Antibody mutations against a Mu-like prophage FluMu N-terminal domain-containing protein from Rodentibacter

Target sequence: MDETPKPDENEAEKSNAEQVKIESNVIEPVAYSVKLRPIHPQSSYGRAGFRFTKEAETVIDVNDITPDKVILLAEDPWLELIPVCEE

Starting Fv, numbered sequentially along each chain: VH: EVQLVESGPALVKPTQTLTLTCSFSGFSLDDSSLGISWIRQPPGKALEWLALIHLSDSEDYITYSSSLKTRLTISKDTSKSQVVLTMTNMDPVDTATYYCARFYLGSEEPPWGFDLWGRGTLVTVSS VL: QPVLTQPPSASGTPGQRVTISCSGSSSNIGKTDVSWYQQVPGTAPKLLIYGNSNRASGVPDRFSGSKSATSASLAISGLQSEDEADYYCAALDISDTLDVVFGGGTKLTVL

Computed backbone of the complex, before any changes:
Amino acid sequence: MDETPKPDENEAEKSNAEQVKIESNVIEPVAYSVKLRPIHPQSSYGRAGFRFTKEAETVIDVNDITPDKVILLAEDPWLELIPVCEE
Amino acid sequence: EVQLVESGPALVKPTQTLTLTCSFSGFSLDDSSLGISWIRQPPGKALEWLALIHLSDSEDYITYSSSLKTRLTISKDTSKSQVVLTMTNMDPVDTATYYCARFYLGSEEPPWGFDLWGRGTLVTVSS
Amino acid sequence: QPVLTQPPSASGTPGQRVTISCSGSSSNIGKTDVSWYQQVPGTAPKLLIYGNSNRASGVPDRFSGSKSATSASLAISGLQSEDEADYYCAALDISDTLDVVFGGGTKLTVL
Repeated sequence: MDETPKPDENEAEKSNAEQVKIESNVIEPVAYSVKLRPIHPQSSYGRAGFRFTKEAETVIDVNDITPDKVILLAEDPWLELIPVCEE
Repeated sequence: EVQLVESGPALVKPTQTLTLTCSFSGFSLDDSSLGISWIRQPPGKALEWLALIHLSDSEDYITYSSSLKTRLTISKDTSKSQVVLTMTNMDPVDTATYYCARFYLGSEEPPWGFDLWGRGTLVTVSS
Repeated sequence: QPVLTQPPSASGTPGQRVTISCSGSSSNIGKTDVSWYQQVPGTAPKLLIYGNSNRASGVPDRFSGSKSATSASLAISGLQSEDEADYYCAALDISDTLDVVFGGGTKLTVL
């Protein structure tokens, strides 16, 4: 039926120049668009070293944030984070 | 000296409107992370949150207990360092100690709490 | 009908460890931090724990808090007679508009 192994075997360091990204996800975000949700009591809110508002998106280049901090923002109940991808 | 002081009538008749005032002092309103809530406690029973208003003049945030919102109005006058709660159509079951408390929600991370409480004021609704 | 569920009472003898549970849902404890309040009879509540596990100023280190999924726990080690009080958990519920929700309270007796 289903035999999906856990993903930790994908250590991500194939040392071959022609290694192919076989997993279906070849599209990577170039940035993250983050906005403070209206339910938050304040008009401004800081998280992971960035500051957000209800009125305007804060666009964070993928090179300006570490993956751990992206997870913090994505899991924050006060924030709405949307990946930005180039087509 | 940082403090919150509740004031209002000790006795209210059924159907009347209750007006309570919270007078605050000793802390800056420049901090955009502060608000005032009203919380009540019937004798021998649990705490029940009523309303929250943000204290900064640059913020217009107000929220009410979903179960009581049609009976509640909260407002502020920061020039007088006061927050006012109005509760309509009082009933004997509304007999409680009413507290005002300072609401804090961190501006850099999500911790929150009521870090300062008034001593409370008992309001009895006579049958 | 408090939104968060606590046992109505707890007890222990001096020196023991006592835990008080607090059960909520995905729209409150599952999403926002838990805070705990101590209320000595006849007095106003005071902040004990915030941010799930941080002690407020002046709170002894024998008080600790934790959270897992939609539940939280307050632990008191080295129980002392002055710990006899009512204890309330609280969280922010964000299912619709922001509501502050309290537990029903736990009366702790030190035997």

All structures here are models, and the effects on binding are computed estimates that have not been tested experimentally.

1. The first candidate pairs VH L105Y with VL T97M. VH L105, in CDR-H3, rests against target H40 and P41 and hydrogen-bonds to Q42 through its backbone, while VL T97 grazes target I39. The pair is predicted to weaken binding. The tyrosine gains a hydrogen bond to target W78 but loses the one to Q42, and the methionine adds no real contact. The trade may be a poor one, though either mutation could be responsible.

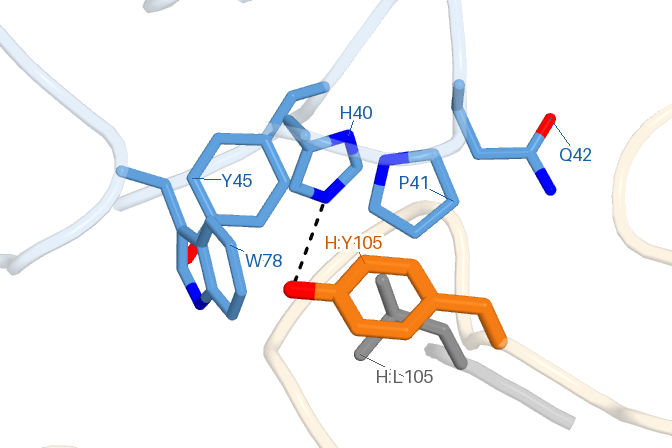
VH L105Y near target H40, P41, Q42 and W78, with the old side chain gray, the new one orange and the target's residues blue. Here and below, any dashes link polar atoms that lie close in one sampled model; only those that persist from model to model count as bonds in the text.

2. Next come VH S107T and VL L98V. The serine's backbone hydrogen-bonds to target G46 and R51, and the CDR-L3 leucine touches target I39, P41 and W78. This candidate is predicted to bind more weakly. Threonine keeps only the G46 bond, valine no longer reaches P41, and VH E59 loses a hydrogen bond to target S43. These losses plausibly add up.

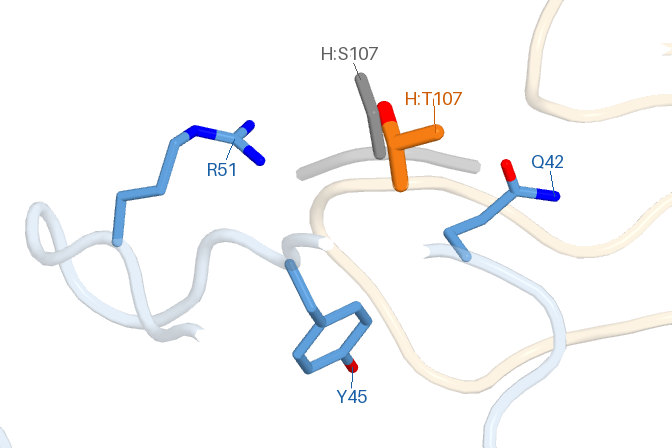
VH S107T with target Q42, Y45 and R51.

3. VH S32P changes a CDR-H1 residue whose backbone bonds to target Q42, and VH E109S changes one that skims target Y45, G46 and R47. Together they are predicted to strengthen binding, and this candidate becomes the current lead. The contacts stay the same, so they don't explain the gain. Proline may steady its loop, but its effect can't be separated from the serine's.

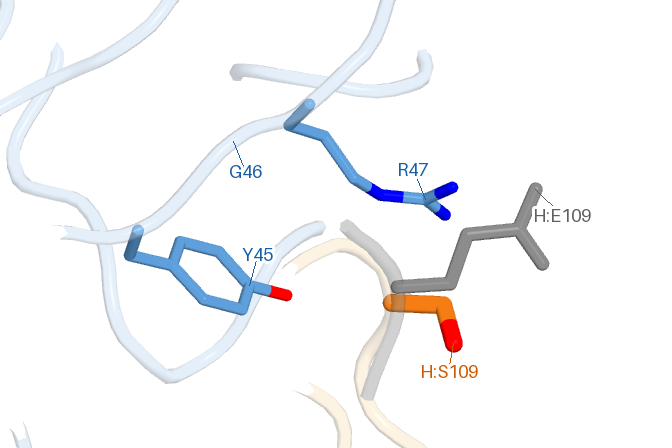
VH E109S beside target Y45, G46 and R47.

4. This candidate combines VH P32A and VH L105F. Both original residues make backbone hydrogen bonds to target Q42, and the leucine also touches target H40, P41 and W78. The combination is predicted to be harmful. Alanine keeps its bond, but phenylalanine lies against only P41 and Q42. Although VL T32 picks up W78, VH P110 loses target R47 and P77, suggesting that CDR-H3 sits less well.

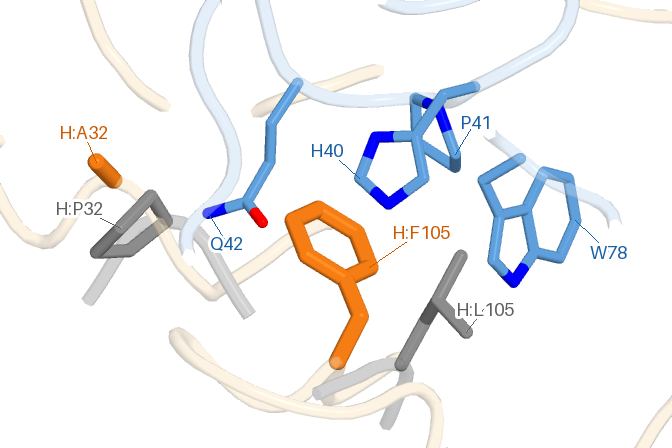
VH L105F and VH P32A with target H40, P41, Q42 and W78.

5. VL L92Y replaces a CDR-L3 leucine that leans on target W78. It is predicted to weaken binding severely. The model finds no reliable binding arrangement, so the new contacts are unknown. A bulky, rigid ring may not fit beside the tryptophan.

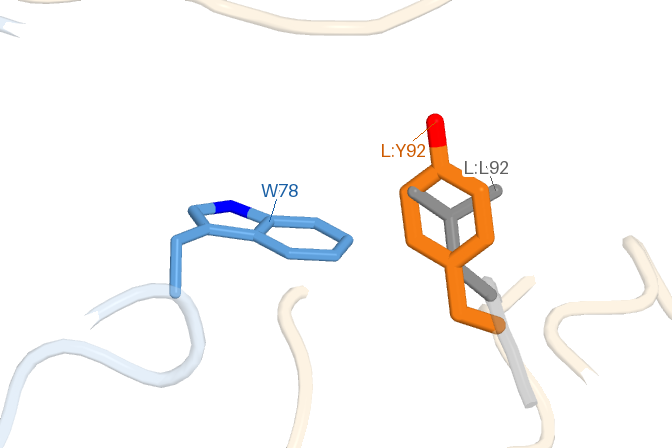
VL L92Y next to target W78, overlaid on the earlier design's pose.

6. VL L92M and VL I94M alter two residues that touch target W78, with the isoleucine also meeting target I39. The resulting Fv is predicted to bind more weakly. Both methionines preserve those contacts and VL M94 adds target P77, while VH E59 loses its packing against target S43. The contacts give no clear explanation, though flexible methionines may cost more to immobilize than branched side chains.

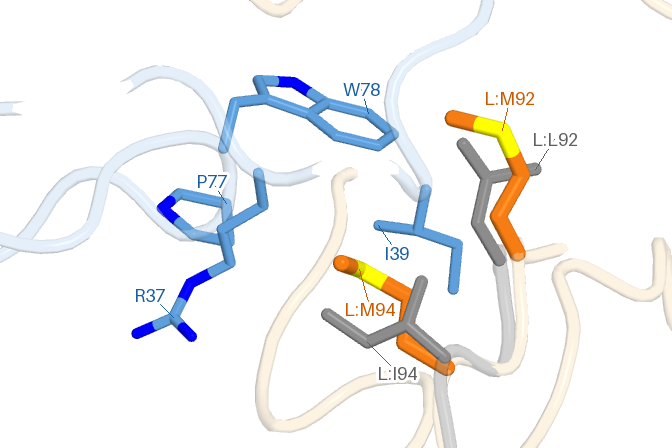
VL I94M and VL L92M among target R37, I39, P77 and W78.

7. VH S33F swaps out a CDR-H1 serine that only brushes target Q42. The mutation is predicted to be very harmful. The ring does make fuller contact with Q42, so lost contacts aren't the explanation. It may crowd this polar residue or disturb the antibody's loop.

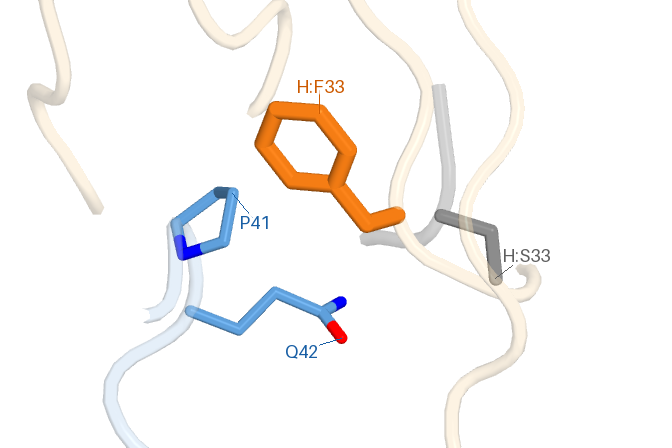
VH S33F near target P41 and Q42.

8. VL L98F changes the leucine that spans target I39, P41 and W78. This candidate is predicted to bind much more weakly. Phenylalanine retains P41 and W78 but gives up I39, and VH E59 loses its hold on target Q42 and S43. The ring probably fits this hydrophobic patch poorly enough to unsettle contacts elsewhere.

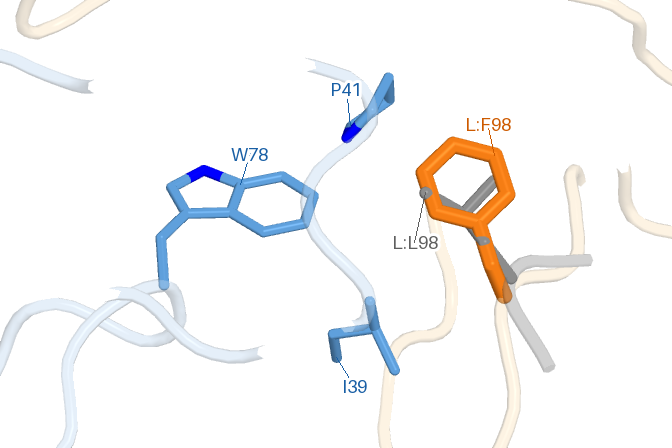
VL L98F with target I39, P41 and W78.

9. Here the mutations are VH E59L and VH L105E. The CDR-H2 glutamate touches target Q42 and hydrogen-bonds to both the backbone and side chain of S43. The leucine covers target H40, P41 and W78, with a backbone bond to Q42. The pair is predicted to weaken binding sharply, and no dependable pose emerges. A likely reason is mismatched polarity: a greasy group lands at a hydrogen-bonding site and a charge at a largely nonpolar one.

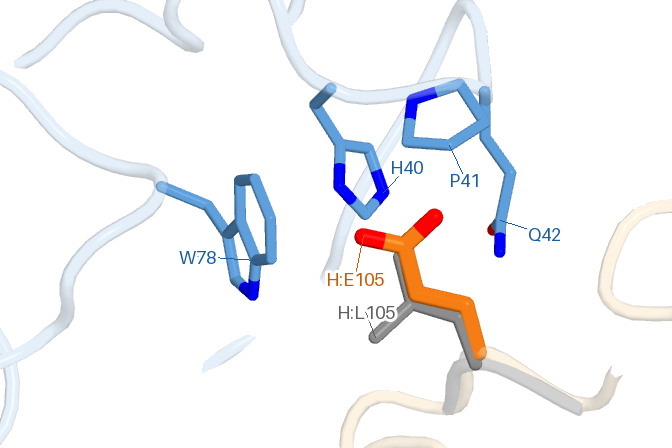
VH L105E, superimposed on the earlier design's pose, with target H40, P41, Q42 and W78.

10. VH H54M joins VH S107D. In the current lead, the CDR-H2 histidine makes only glancing contact with target P41 and Q42, and the serine shares a backbone hydrogen bond with target G46. This candidate is predicted to bind more tightly and takes over as the current lead. Methionine settles against P41, while aspartate keeps the G46 bond and adds a salt bridge to target R51. VH E59 lets go of target Q42 and S43, but VH L55, S56 and D57 form hydrogen bonds to target Q42, P41 and S43, respectively. Better nonpolar packing and charge pairing could both contribute.

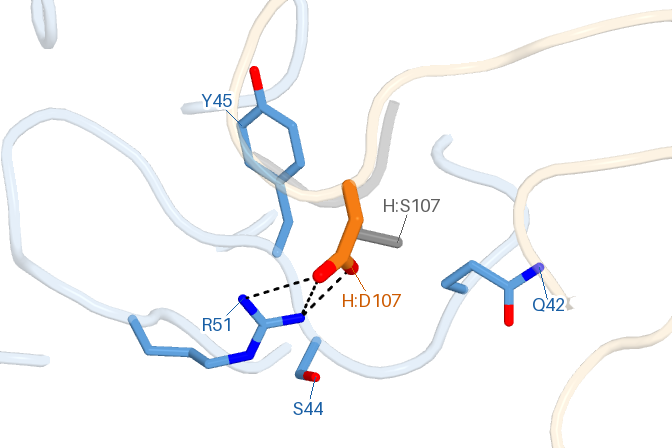
VH S107D with target Q42, S44, Y45 and R51.

11. VH L105D and VH D107G replace the leucine against target P41 and W78 and the aspartate bonded to target G46 and R51. They are predicted to be highly harmful. The pose shifts, and although VH D105 hydrogen-bonds to target H40 and Q42, the leucine's packing is gone. Glycine loses both the salt bridge and the backbone bond. New polar contacts, including one from VH Y61 to target I39, apparently can't make up for these losses.

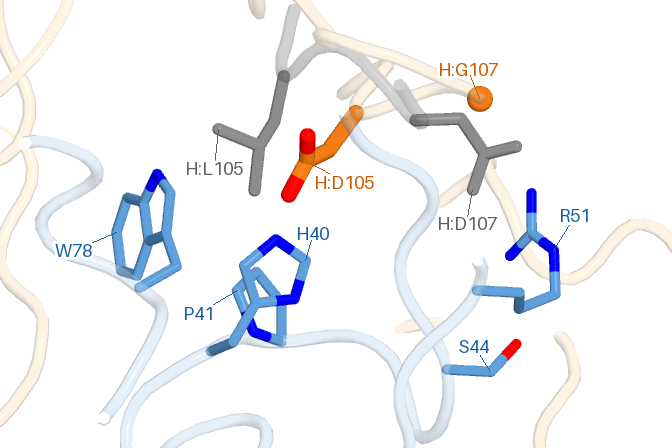
VH L105D and VH D107G with target H40, P41, S44, R51 and W78.

12. VH P111E changes a CDR-H3 proline that has no consistent contact with the target. It is predicted to be helpful and is carried into the current lead. The glutamate makes no lasting contact either. Elsewhere, VH P32 gains packing against target Q42 and VH Y61 bonds to the backbone of target I39, while VH S56 loses its bond to target P41. The effect is presumably indirect, perhaps through loop shape.

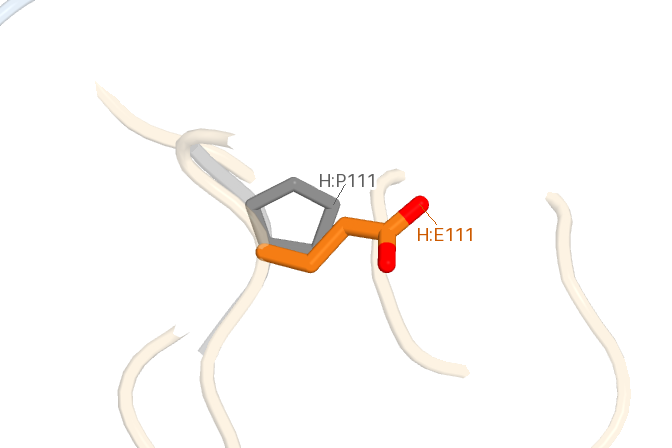
Close-up of VH P111E, with no target residue near enough to be drawn.

13. The next pair is VH P32F and VH G106N. The proline lies against target Q42 and bonds to it through the backbone, and the glycine just grazes target Y45. The pair is predicted to be harmless but no better, so the current lead stays. Both replacements reproduce the old contacts. Alanine also kept the Q42 bond at VH position 32, suggesting that this bond tolerates varied side chains.

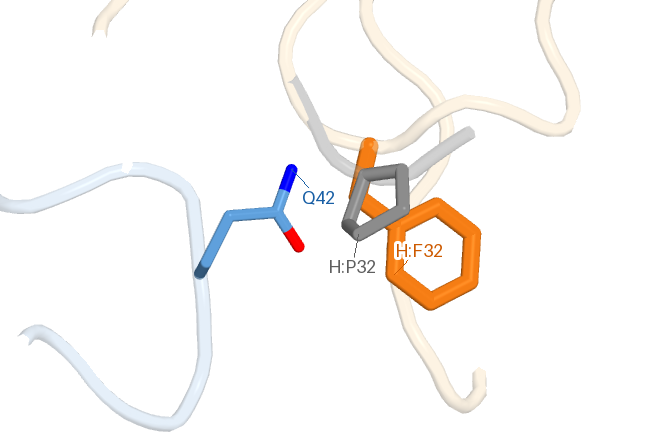
VH P32F beside target Q42.

14. VH L105Y now comes with VL L98Y. Both leucines touch target P41 and W78, and the VH one also meets target H40. This candidate is predicted to bind far more weakly. VH Y105 trades W78 for Q42, VL Y98 trades P41 for I39, and VH S56 regains its bond to P41. Neither tyrosine bridges P41 and W78, which suggests the rings suit this shared space less well than leucine.

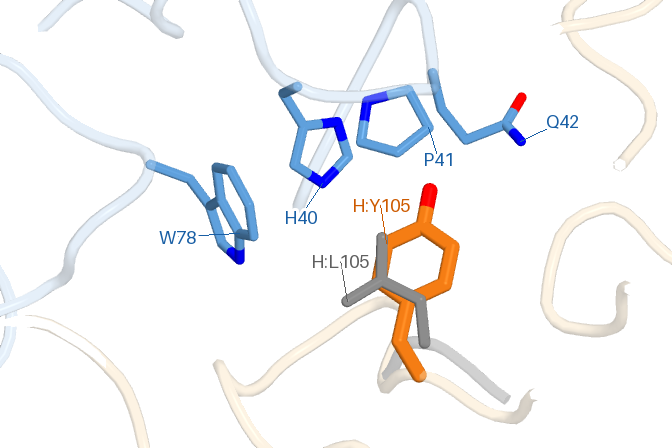
VH L105Y with target H40, P41, Q42 and W78.

15. VH L55P alters a residue whose backbone bonds to target Q42, and VL D96E alters one at the fringe of target I39. Predicted binding is essentially unchanged, and neither mutation is kept. Proline, which has no backbone NH, loses the bond, while glutamate stays peripheral. That bond may be dispensable.

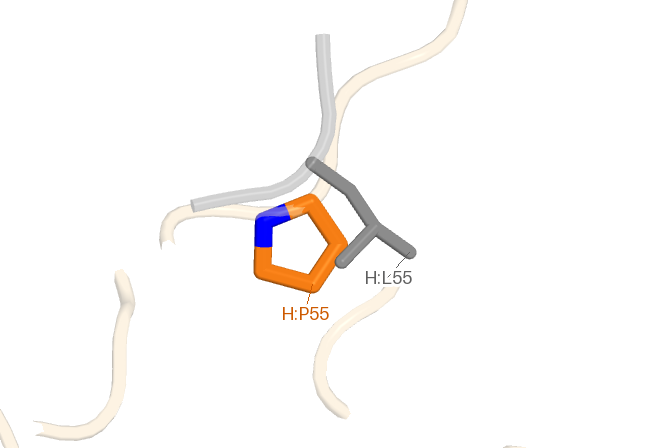
Close-up of VH L55P, with no target residue within drawing range.

16. VH M54Q is combined with VH L105F. The methionine rests on target P41, and the leucine on target H40, P41 and W78. These mutations are predicted to weaken binding. Both retain their contacts, the phenylalanine adds a backbone bond to target Q42, and VH E59 recovers its bonds to target S43. However, VH P32 loses its packing against Q42, and VH L55 and S109 lose backbone bonds to target Q42 and Y45. Polar glutamine may be a poorer partner for proline, or the ring may displace its neighbors.

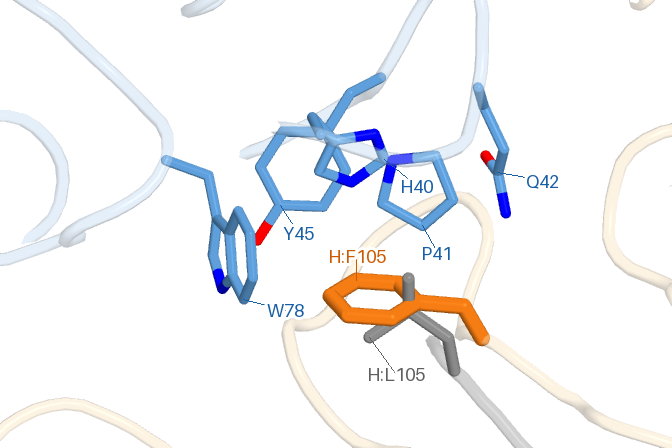
VH L105F with target H40, P41, Q42, Y45 and W78.

The best design overall is candidate 12, carrying VH S32P, H54M, S107D, E109S and P111E with VL unchanged. It has a confidently modeled interface and is predicted to bind much more tightly than the starting Fv.

Final sequence: VH: EVQLVESGPALVKPTQTLTLTCSFSGFSLDDPSLGISWIRQPPGKALEWLALIMLSDSEDYITYSSSLKTRLTISKDTSKSQVVLTMTNMDPVDTATYYCARFYLGDESPEWGFDLWGRGTLVTVSS VL: QPVLTQPPSASGTPGQRVTISCSGSSSNIGKTDVSWYQQVPGTAPKLLIYGNSNRASGVPDRFSGSKSATSASLAISGLQSEDEADYYCAALDISDTLDVVFGGGTKLTVL

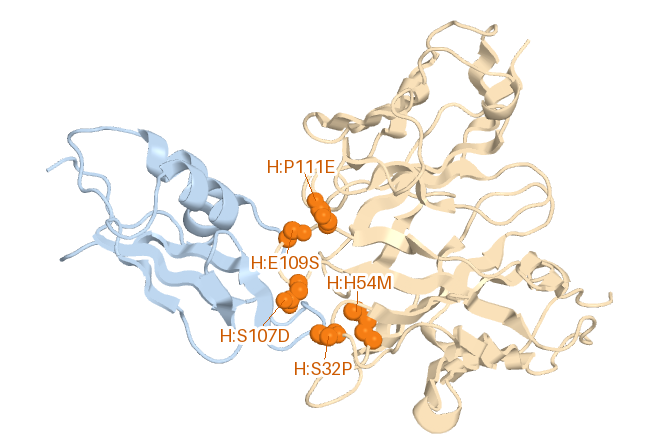
The whole final complex, with the target pale blue, the binder pale orange and side chains that differ from the start as orange spheres.

For this target, the predictions favor aliphatic side chains over the patch formed by I39, P41, P77 and W78: leucine at VH 105, VL 92 and VL 98, isoleucine at VL 94 and methionine at VH 54. Along the target's polar stretch, they favor backbone hydrogen bonds to Q42, Y45 and G46, with VH D57 meeting S43 and an aspartate at VH 107 pairing with R51. VH Y61 bonds to the target's I39 backbone, VH P110 covers target R47 and P77, and glutamate is preferred to proline at VH 111 despite making no steady contact.

The models argue against tyrosine at VL 92 and phenylalanine at VL 98 or VH 33, each predicted to be very harmful on its own. Aromatic or acidic residues at VH 105 also look unwise, though they were only tried alongside other mutations. An extra contact or hydrogen bond is not enough to expect tighter binding if the surrounding fit suffers.